Client: Which surface of this DUF86 domain-containing protein from Bacteroidales does the antibody Fv cover? Here are the sequences.

Target: MSYNKELAINILKQIEKAILLIQNRTLEIHSASDFLTNPDNVEKLDAACMQFIAIGESLKGLDKVTNKELLSTDSNIPWSRIMGLRDIIAHHYFDIDAEEIWWIIENELEPLLKAVQAFIHKLSL

Starting Fv: VH: QVQLVQSGAEVKKPGASVKVSCKAFGYNVVDYPIHWVRQAPGQGLEWVGWIVFGSGNTRYAQKFQGRVTMTRDTSISTAYMELSRLRSDDTAVYYCARGATEYGGPAFGYWGQGTMVTVSS VL: DIQMTQSPSSVSASVGDRVTIACQASQSVYKSLNWYQQRPGKAPQLLIYKASNLQSGVPSRFSGSGSGTDFTLTINSLQPEDFATYYCQQSPDAPLTFGGGTKLEIK

The predicted pose of the binder on its target:
């Protein structure tokens, strides 16, 4: 089985860029409450949500391009939960869950970045 | 079905350590952290901390920092909580818990049966 | 740390009564407030998440309301199995904290 490695790498680089943008914009956020108690930080929550929608869409596209053979090789990343953020945000735009967004930023975002970078390296050999 | 099964009761002397296990069934353990919550006899609930299976990241309540260590073995879907330098006021039932499926945050929809840890001289 | 204050600490009531239990947070938790029931010798069970959402399998006589710092759990038409201890818990900020509990006893 084979898939278009160049297309997969391009998608992975888009995901990498989105992750780095979230990390840079949330450097001063230290709790879910921080998103909600300061108007400037609410804007950061909104911006992070837009990037998570893009990440979720791109991950679904990457699964399609790779016939679900790439992401499954890293079982330590909660792919289904991260992809599910896209649908949650899209369906609950009036009641965005700062706790879930912050949980992903705090605990999953750096491991996700490392996994994405490792996939880019692997496919570039 | 989601189920959390904990190790059996322990009796310890002051100054010892205890390690409680929590084996998860019925879901992919990397999707949800395991939290630890304790309850002294006749008292309320007290959060101890969490561990994330995939990354191994932990967060502990300040009260337990330096005495608690949370670990996991993803290959057997098991989380562990070790509490050292035990004292009599550590006597409690220790629960592991997981967030509800319908909610991404820590509303604990699934609980282990609890592990009684008794610290007495 | 966010402190959670429950009142009353105990309530004596009869089957069929309506009971309300209050929970107050020391700072805003928005809607991130959960309610649990604990029967003697058992693990807690989730009743309500995010202030007002009924957990699957929980009878409709239970309801929750509130936002910010003030929250209420209501039990309509109390049943014999409802005699237990009830806890609120905030979830936006670690350390996660619980109220002191409200023991609901049969009159």
């Amino acid at each position: 089985m084979s898939y278009n490695k160049e297309l997969a790498i391009n998608i992975l680089k888009q995901i990498e860029k989105a992750i780095l943008l979230i990390q840079n914009r949330t450097l001063e956020i230290h709790s879910a409450s921080d998103f909600l108690t300061n108007p400037d930080n609410v804007e950061k929550l909104d911006a992070a949500c837009m990037q998570f929608i893009a990440i979720g869409e791109s991950l679904k596209g990457l699964d399609k391009v790779t016939n679900k053979e790439l992401l499954s090789t890293d079982s330590n990343i909660p792919w289904s939960r991260i992809m599910g953020l896209r649908d949650i945000i899209a369906h609950h735009y009036f009641d965005i869950d700062a706790e879930e967004i912050w949980w992903i930023i705090e605990n999953e975002l750096e491991p996700l970045l490392k996994a994405v970078q490792a996939f880019i390296h692997k496919l570039s050999l | 079905q989601v189920q959390l099964v904990q190790s059996g009761a322990e009796v310890k002397k002051p100054g010892a350590s205890v390690k409680v296990s929590c084996k998860a069934f019925g879901y992919n353990v990397v999707d949800y952290p395991i939290h630890w919550v304790r309850q002294a006899p006749g008292q309320g609930l007290e959060w101890v901390g969490w561990i994330v299976f995939g990354s191994g990241n932990t967060r502990y309540a300040q009260k337990f920092q330096g005495r608690v260590t949370m670990t996991r073995d993803t290959s057997i879907s098991t989380a562990y909580m070790e509490l050292s330098r035990l004292r009599s006021d550590d006597t409690a039932v220790y629960y592991c818990a997981r967030g509800a499926t319908e909610y991404g945050g820590p509303a604990f929809g699934y609980w282990g049966q609890g592990t009684m840890v008794t610290v007495s001289s | 740390d966010i402190q959670m204050t429950q009142s009353p600490s105990s309530v004596s009531a009869s089957v069929g009564d309506r009971v309300t239990i209050a929970c107050q947070a020391s700072q805003s938790v928005y809607k991130s407030l959960n309610w649990y029931q604990q029967r003697p010798g058992k693990a807690p069970q989730l009743l309500i998440y995010k202030a007002s959402n009924l957990q699957s399998g929980v009878p409709s006589r239970f309801s929750g309301s509130g936002s910010g710092t003030d929250f209420t759990l209501t039990i309509n038409s109390l049943q014999p199995e409802d005699f237990a201890t009830y806890y609120c818990q905030q979830s936006p900020d670690a350390p996660l904290t619980f109220g002191g509990g409200t023991k609901l006893e049969i009159k």

Consultant: A mostly helical surface, including target Trp103, the acidic Glu99 and Glu106, Arg81, and a patch around Ser33. Numbering runs sequentially along each chain, without an antibody scheme. Every structure and binding effect here is a computed estimate, and none is measured.

Client: Heavy-chain Val52, in CDR-H2, rests against target Trp103 and Asn107. Would Val52Asn improve, impair or maintain binding?

Consultant: It is predicted to impair it. The mutant has no reliable pose, but a polar amide may suit the tryptophan ring less than valine does. The starting design remains our reference, the best so far, on which each mutant is built.

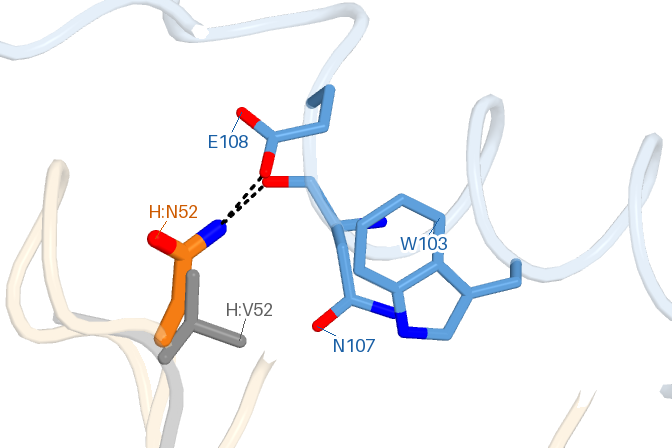
Heavy-chain Val52Asn, with the old side chain gray, the new one orange, and target Trp103, Asn107 and Glu108 blue. In every panel, a dashed line is a polar contact in that particular model; the text goes by what most predictions agree on, which may be fewer bonds.

Client: In CDR-H2, Gly54 grazes target Asn76, and Asn57 grazes target Asn107. Does heavy-chain Gly54Tyr/Asn57Leu strengthen or weaken the complex?

Consultant: It weakens the modelled complex greatly, leaving the pose uncertain. The loop may need glycine's flexibility, though neither swap can be blamed individually.

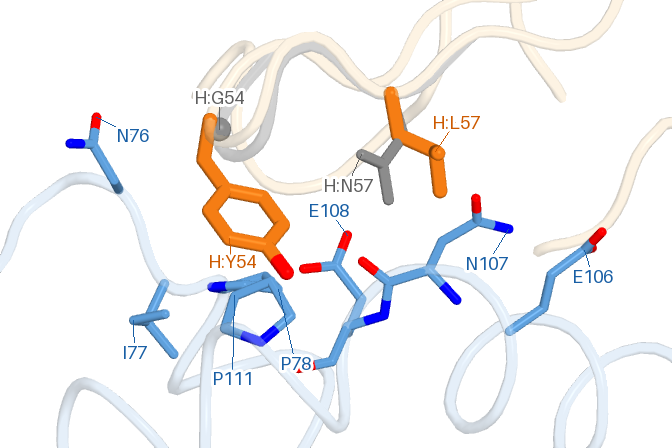
Heavy-chain Gly54Tyr/Asn57Leu overlaid on the earlier pose, near target Asn76, Pro78 and Asn107.

Client: Heavy-chain Pro106, in CDR-H3, only brushes target Glu99. Does Pro106Arg impair binding?

Consultant: No, predicted binding improves greatly, and this becomes the reference. The arginine forms a salt bridge with target Glu106, so positive charge probably suits this acidic area. At target Arg81, heavy-chain Tyr32 gains packing while heavy-chain Gly104 loses its backbone hydrogen bond.

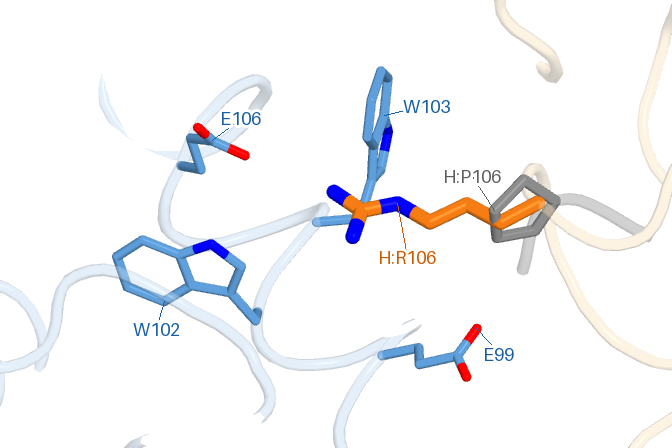
Heavy-chain Pro106Arg with target Glu99, Trp103 and Glu106.

Client: Heavy-chain Ser55, in CDR-H2, lies against target Pro111. True or false: Ser55Thr would outperform the reference.

Consultant: False, it is expected to underperform. Threonine still meets that proline, but heavy-chain Tyr32 and Val52 lose their packing on target Arg81 and Asn107, respectively. The extra methyl may nudge the loops out of place.

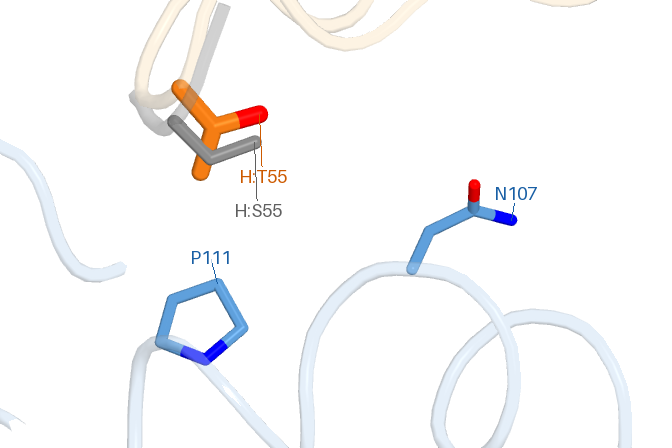
Heavy-chain Ser55Thr with target Asn107 and Pro111.

Client: Pro33 in CDR-H1 sits against target Trp103, while Gly104 in CDR-H3 skims target Arg81 and Glu100. What is your estimate for heavy-chain Pro33Ala/Gly104Arg?

Consultant: It likely improves binding, by the prediction, and both swaps carry forward. Alanine keeps the tryptophan contact, and the new arginine hardly reaches target Glu100. Target Arg81 trades heavy-chain Tyr32 for hydrogen bonds with heavy-chain Glu102 and Tyr103, plus packing from the latter. Light-chain Asp93 loses its bond to target Ser31. CDR-H3 may settle better, through either swap or both.

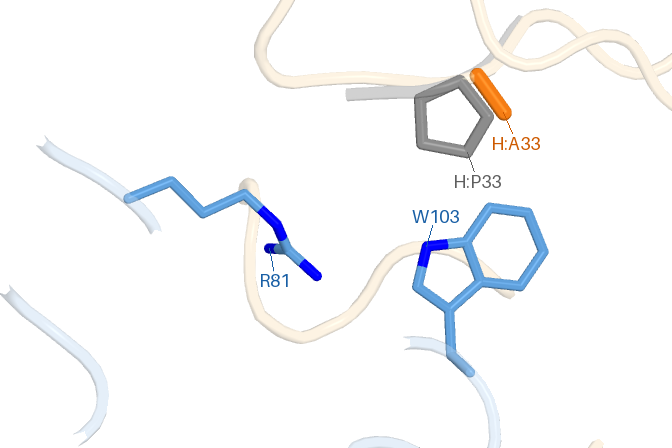
Heavy-chain Pro33Ala with target Arg81 and Trp103.

Client: Light-chain Pro92, in CDR-L3, makes glancing contact with target Ala32, Ser33 and Glu99. Does Pro92Leu strengthen or weaken the complex?

Consultant: It strengthens the predicted complex and joins the reference. Leucine packs against target Ala32 and Ser33, while light-chain Asp93 gains a hydrogen bond to that alanine's backbone and packing on that serine. The larger nonpolar side chain probably fills spare room.

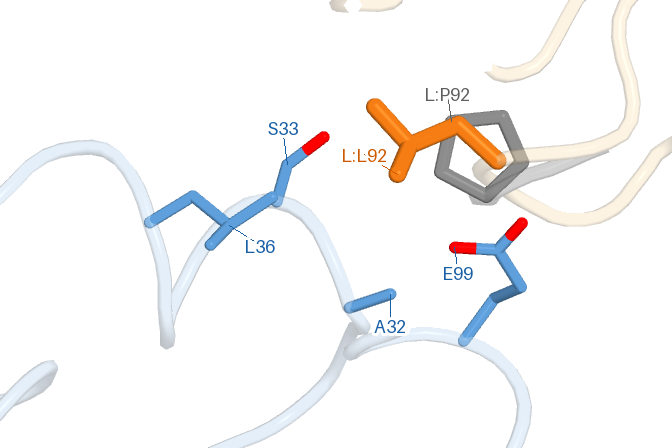
Light-chain Pro92Leu with target Ala32, Ser33, Leu36 and Glu99.

Client: Heavy-chain Asn57 now hydrogen-bonds to the backbone of target Asn107. Light-chain Asp93 bonds to the backbone of target Ala32 and Ser33, and to the serine's side chain. Does heavy-chain Asn57His/light-chain Asp93Arg impair binding?

Consultant: Yes, predicted binding is severely impaired, and no dependable pose emerges. Reversing the aspartate's charge could undo its hydrogen bonds, but the histidine may also contribute.

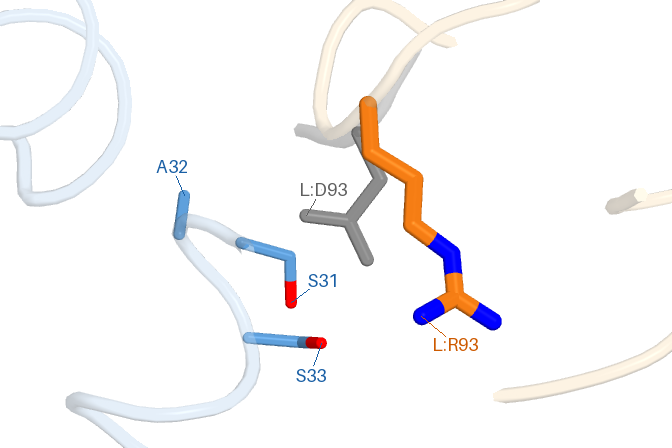
Light-chain Asp93Arg with target Ser31, Ala32 and Ser33.

Client: Take that same aspartate, bonded to target Ala32 and Ser33. True or false: light-chain Asp93Tyr alone would outperform the reference.

Consultant: False, it is computed to fall far short. Tyrosine still packs against target Ser33 and hydrogen-bonds to it, but the bonds to the target backbone disappear. That suggests a compact carboxylate fits those backbone amides in a way the ring cannot.

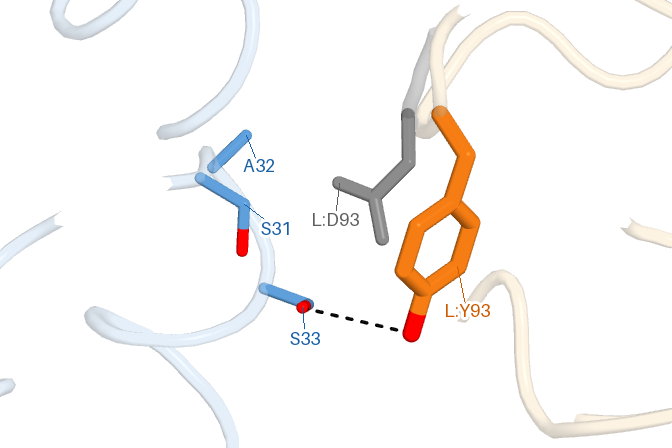
Light-chain Asp93Tyr with target Ser31, Ala32 and Ser33.

Client: Heavy-chain Arg106 now pairs with target Glu100, lies along target Glu99 and Trp103, and bonds to the Glu99 backbone. Would Arg106Trp improve, impair or maintain binding?

Consultant: It is predicted to impair it badly. The pose is unresolved, but tryptophan cannot form the salt bridge, and its rigid bulk probably fits poorly among the glutamates.

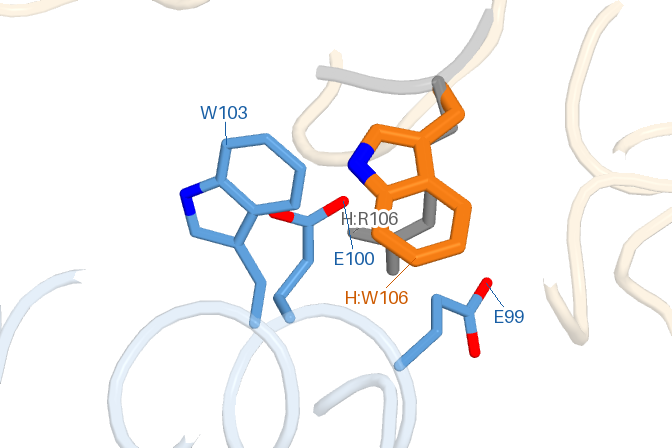
Heavy-chain Arg106Trp overlaid on the earlier pose, with target Glu99, Glu100 and Trp103.

Client: Trp50 in CDR-H2 covers target Trp103, Glu106 and Asn107, hydrogen-bonding to the asparagine. Lys50 in CDR-L2 forms a salt bridge with target Asp97. Does heavy-chain Trp50Asn/light-chain Lys50His strengthen or weaken the complex?

Consultant: It weakens the modelled complex sharply, with no trustworthy pose. Losing a broad aromatic surface could explain it, as could replacing lysine with a mostly neutral histidine.

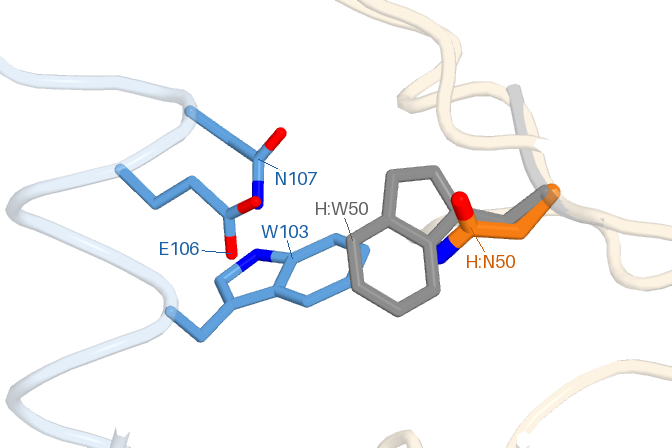
Heavy-chain Trp50Asn overlaid on the earlier pose, with target Trp103, Glu106 and Asn107.

Client: Heavy-chain Tyr103, in CDR-H3, nestles against target Arg81, Leu85 and Ile88 and bonds to the arginine's backbone. Does Tyr103Ala impair binding?

Consultant: Yes, expected binding is impaired. Alanine makes no lasting target contact, and light-chain Asp93 loses its packing on target Ser33. A methyl group is presumably too short to reach the helix.

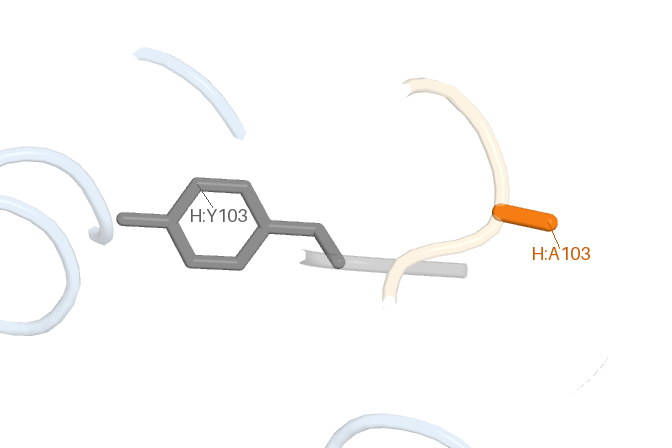
Heavy-chain Tyr103Ala, with the old binder overlaid on the new pose and no target residue near enough to draw.

Client: The reference still has that tyrosine on target Arg81, Leu85 and Ile88, and light-chain Lys50 on target Asp97. True or false: heavy-chain Tyr103Asp/light-chain Lys50Phe would outperform it.

Consultant: False, it is predicted to do far worse and cannot be placed reliably. The pair removes both the tyrosine ring and the lysine's charge, and either loss may matter.

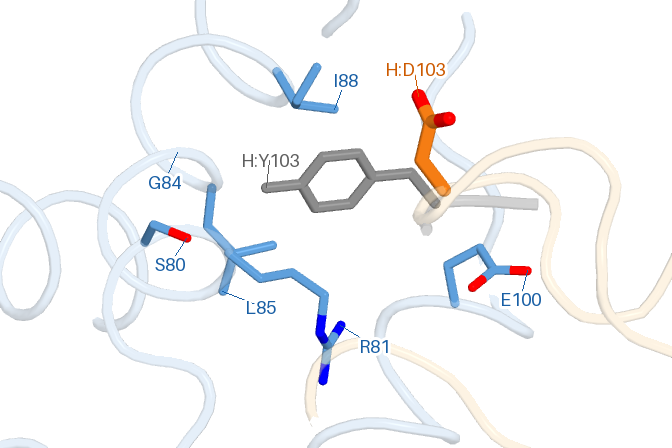
Heavy-chain Tyr103Asp overlaid on the earlier pose, with target Arg81, Leu85 and Ile88.

Client: Heavy-chain Arg106 engages target Glu99, Glu100 and Trp103, and light-chain Leu92 meets target Ala32 and Ser33. What is your estimate for heavy-chain Arg106Thr/light-chain Leu92Asn?

Consultant: A large loss of predicted binding, with no clear pose. The missing charge and nonpolar packing are plausible causes, since each original residue helped when introduced alone, but their shares here are unknown.

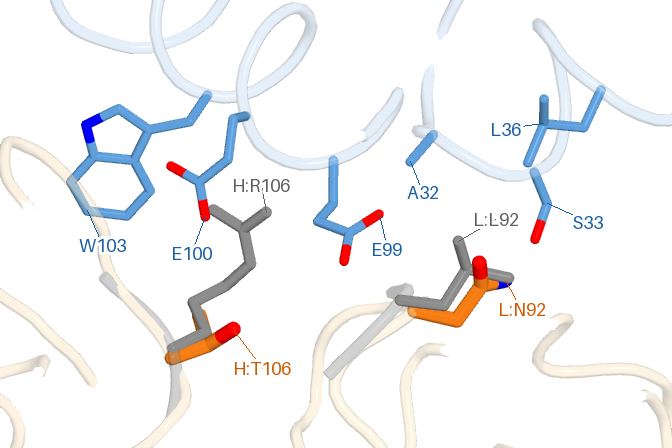
Heavy-chain Arg106Thr/light-chain Leu92Asn overlaid on the earlier pose, with target Ala32, Ser33, Glu99, Glu100 and Trp103.

Client: Asp31 in CDR-H1 leans on target Arg81, and Arg59 in CDR-H2 forms a salt bridge with target Glu106. Does heavy-chain Asp31Ser/Arg59Lys strengthen or weaken the complex?

Consultant: Neither: predicted binding is about the same, so the reference stays. Lysine preserves the salt bridge, and serine keeps the packing while bonding to target Arg81 through its own backbone. Light-chain Asp93 loses its packing on target Ser33. The replacements seem to do much the same jobs.

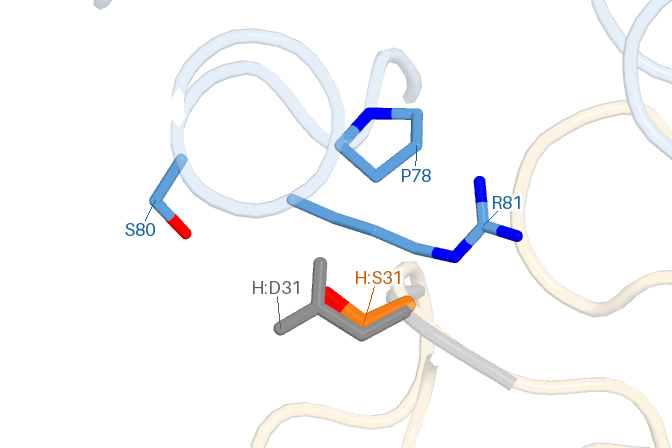
Heavy-chain Asp31Ser with target Pro78, Ser80 and Arg81.

Client: Heavy-chain Arg104 now has a salt bridge with target Asp97. Light-chain Tyr30, in CDR-L1, rests on target Leu36 and bonds to its backbone. Does heavy-chain Arg104Ser/light-chain Tyr30Val impair binding?

Consultant: No, it improves predicted binding, and both swaps are kept. Serine has no stable target contact, and valine only grazes target Leu36. At target Glu99, light-chain Leu92 gains packing while heavy-chain Arg106 loses its bond to the backbone. These contacts do not readily explain the gain.

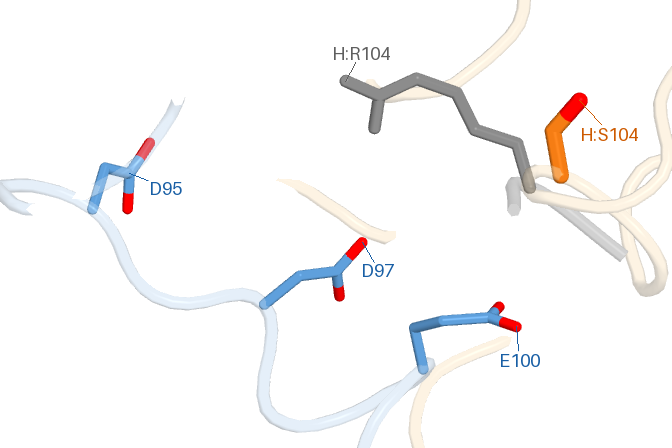
Heavy-chain Arg104Ser with target Asp95, Asp97 and Glu100.

Client: Which design ranks best overall?

Consultant: That one, predicted to bind far better than the start. It carries heavy-chain Pro33Ala/Gly104Ser/Pro106Arg and light-chain Tyr30Val/Pro92Leu, and its interface is modelled with confidence.

Its sequence is: VH: QVQLVQSGAEVKKPGASVKVSCKAFGYNVVDYAIHWVRQAPGQGLEWVGWIVFGSGNTRYAQKFQGRVTMTRDTSISTAYMELSRLRSDDTAVYYCARGATEYSGRAFGYWGQGTMVTVSS VL: DIQMTQSPSSVSASVGDRVTIACQASQSVVKSLNWYQQRPGKAPQLLIYKASNLQSGVPSRFSGSGSGTDFTLTINSLQPEDFATYYCQQSLDAPLTFGGGTKLEIK

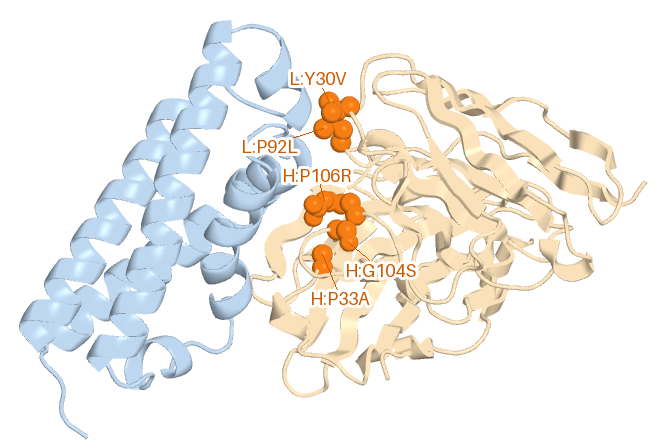
The whole final complex, with the target pale blue, the binder pale orange, and side chains that differ from the start as orange spheres.

Client: So what does this target want from a binder?

Consultant: The predictions favor well-placed positive charge, above all arginine at heavy-chain 106, which ends up paired with target Glu99 and Glu100. Light-chain Lys50 meets target Asp97, and arginine or lysine at heavy-chain 59 meets target Glu106, though neither position is varied alone. Heavy-chain 104 can do without its charge, at least alongside light-chain Val30.

They also favor aromatic and nonpolar packing: heavy-chain Trp50 and Val52 on target Trp103, heavy-chain Tyr103 on target Arg81 and Ile88, and light-chain Leu92 on target Ala32 and Ser33, where light-chain Asp93 holds the backbone.

Avoid tyrosine at light-chain 93 and, on the heavy chain, asparagine at 52, threonine at 55, trimming the ring at 103 or removing the charge at 106. Bulk at heavy-chain 54, replacing heavy-chain Asn57 and shrinking heavy-chain Trp50 also look risky, although that evidence comes only from paired swaps.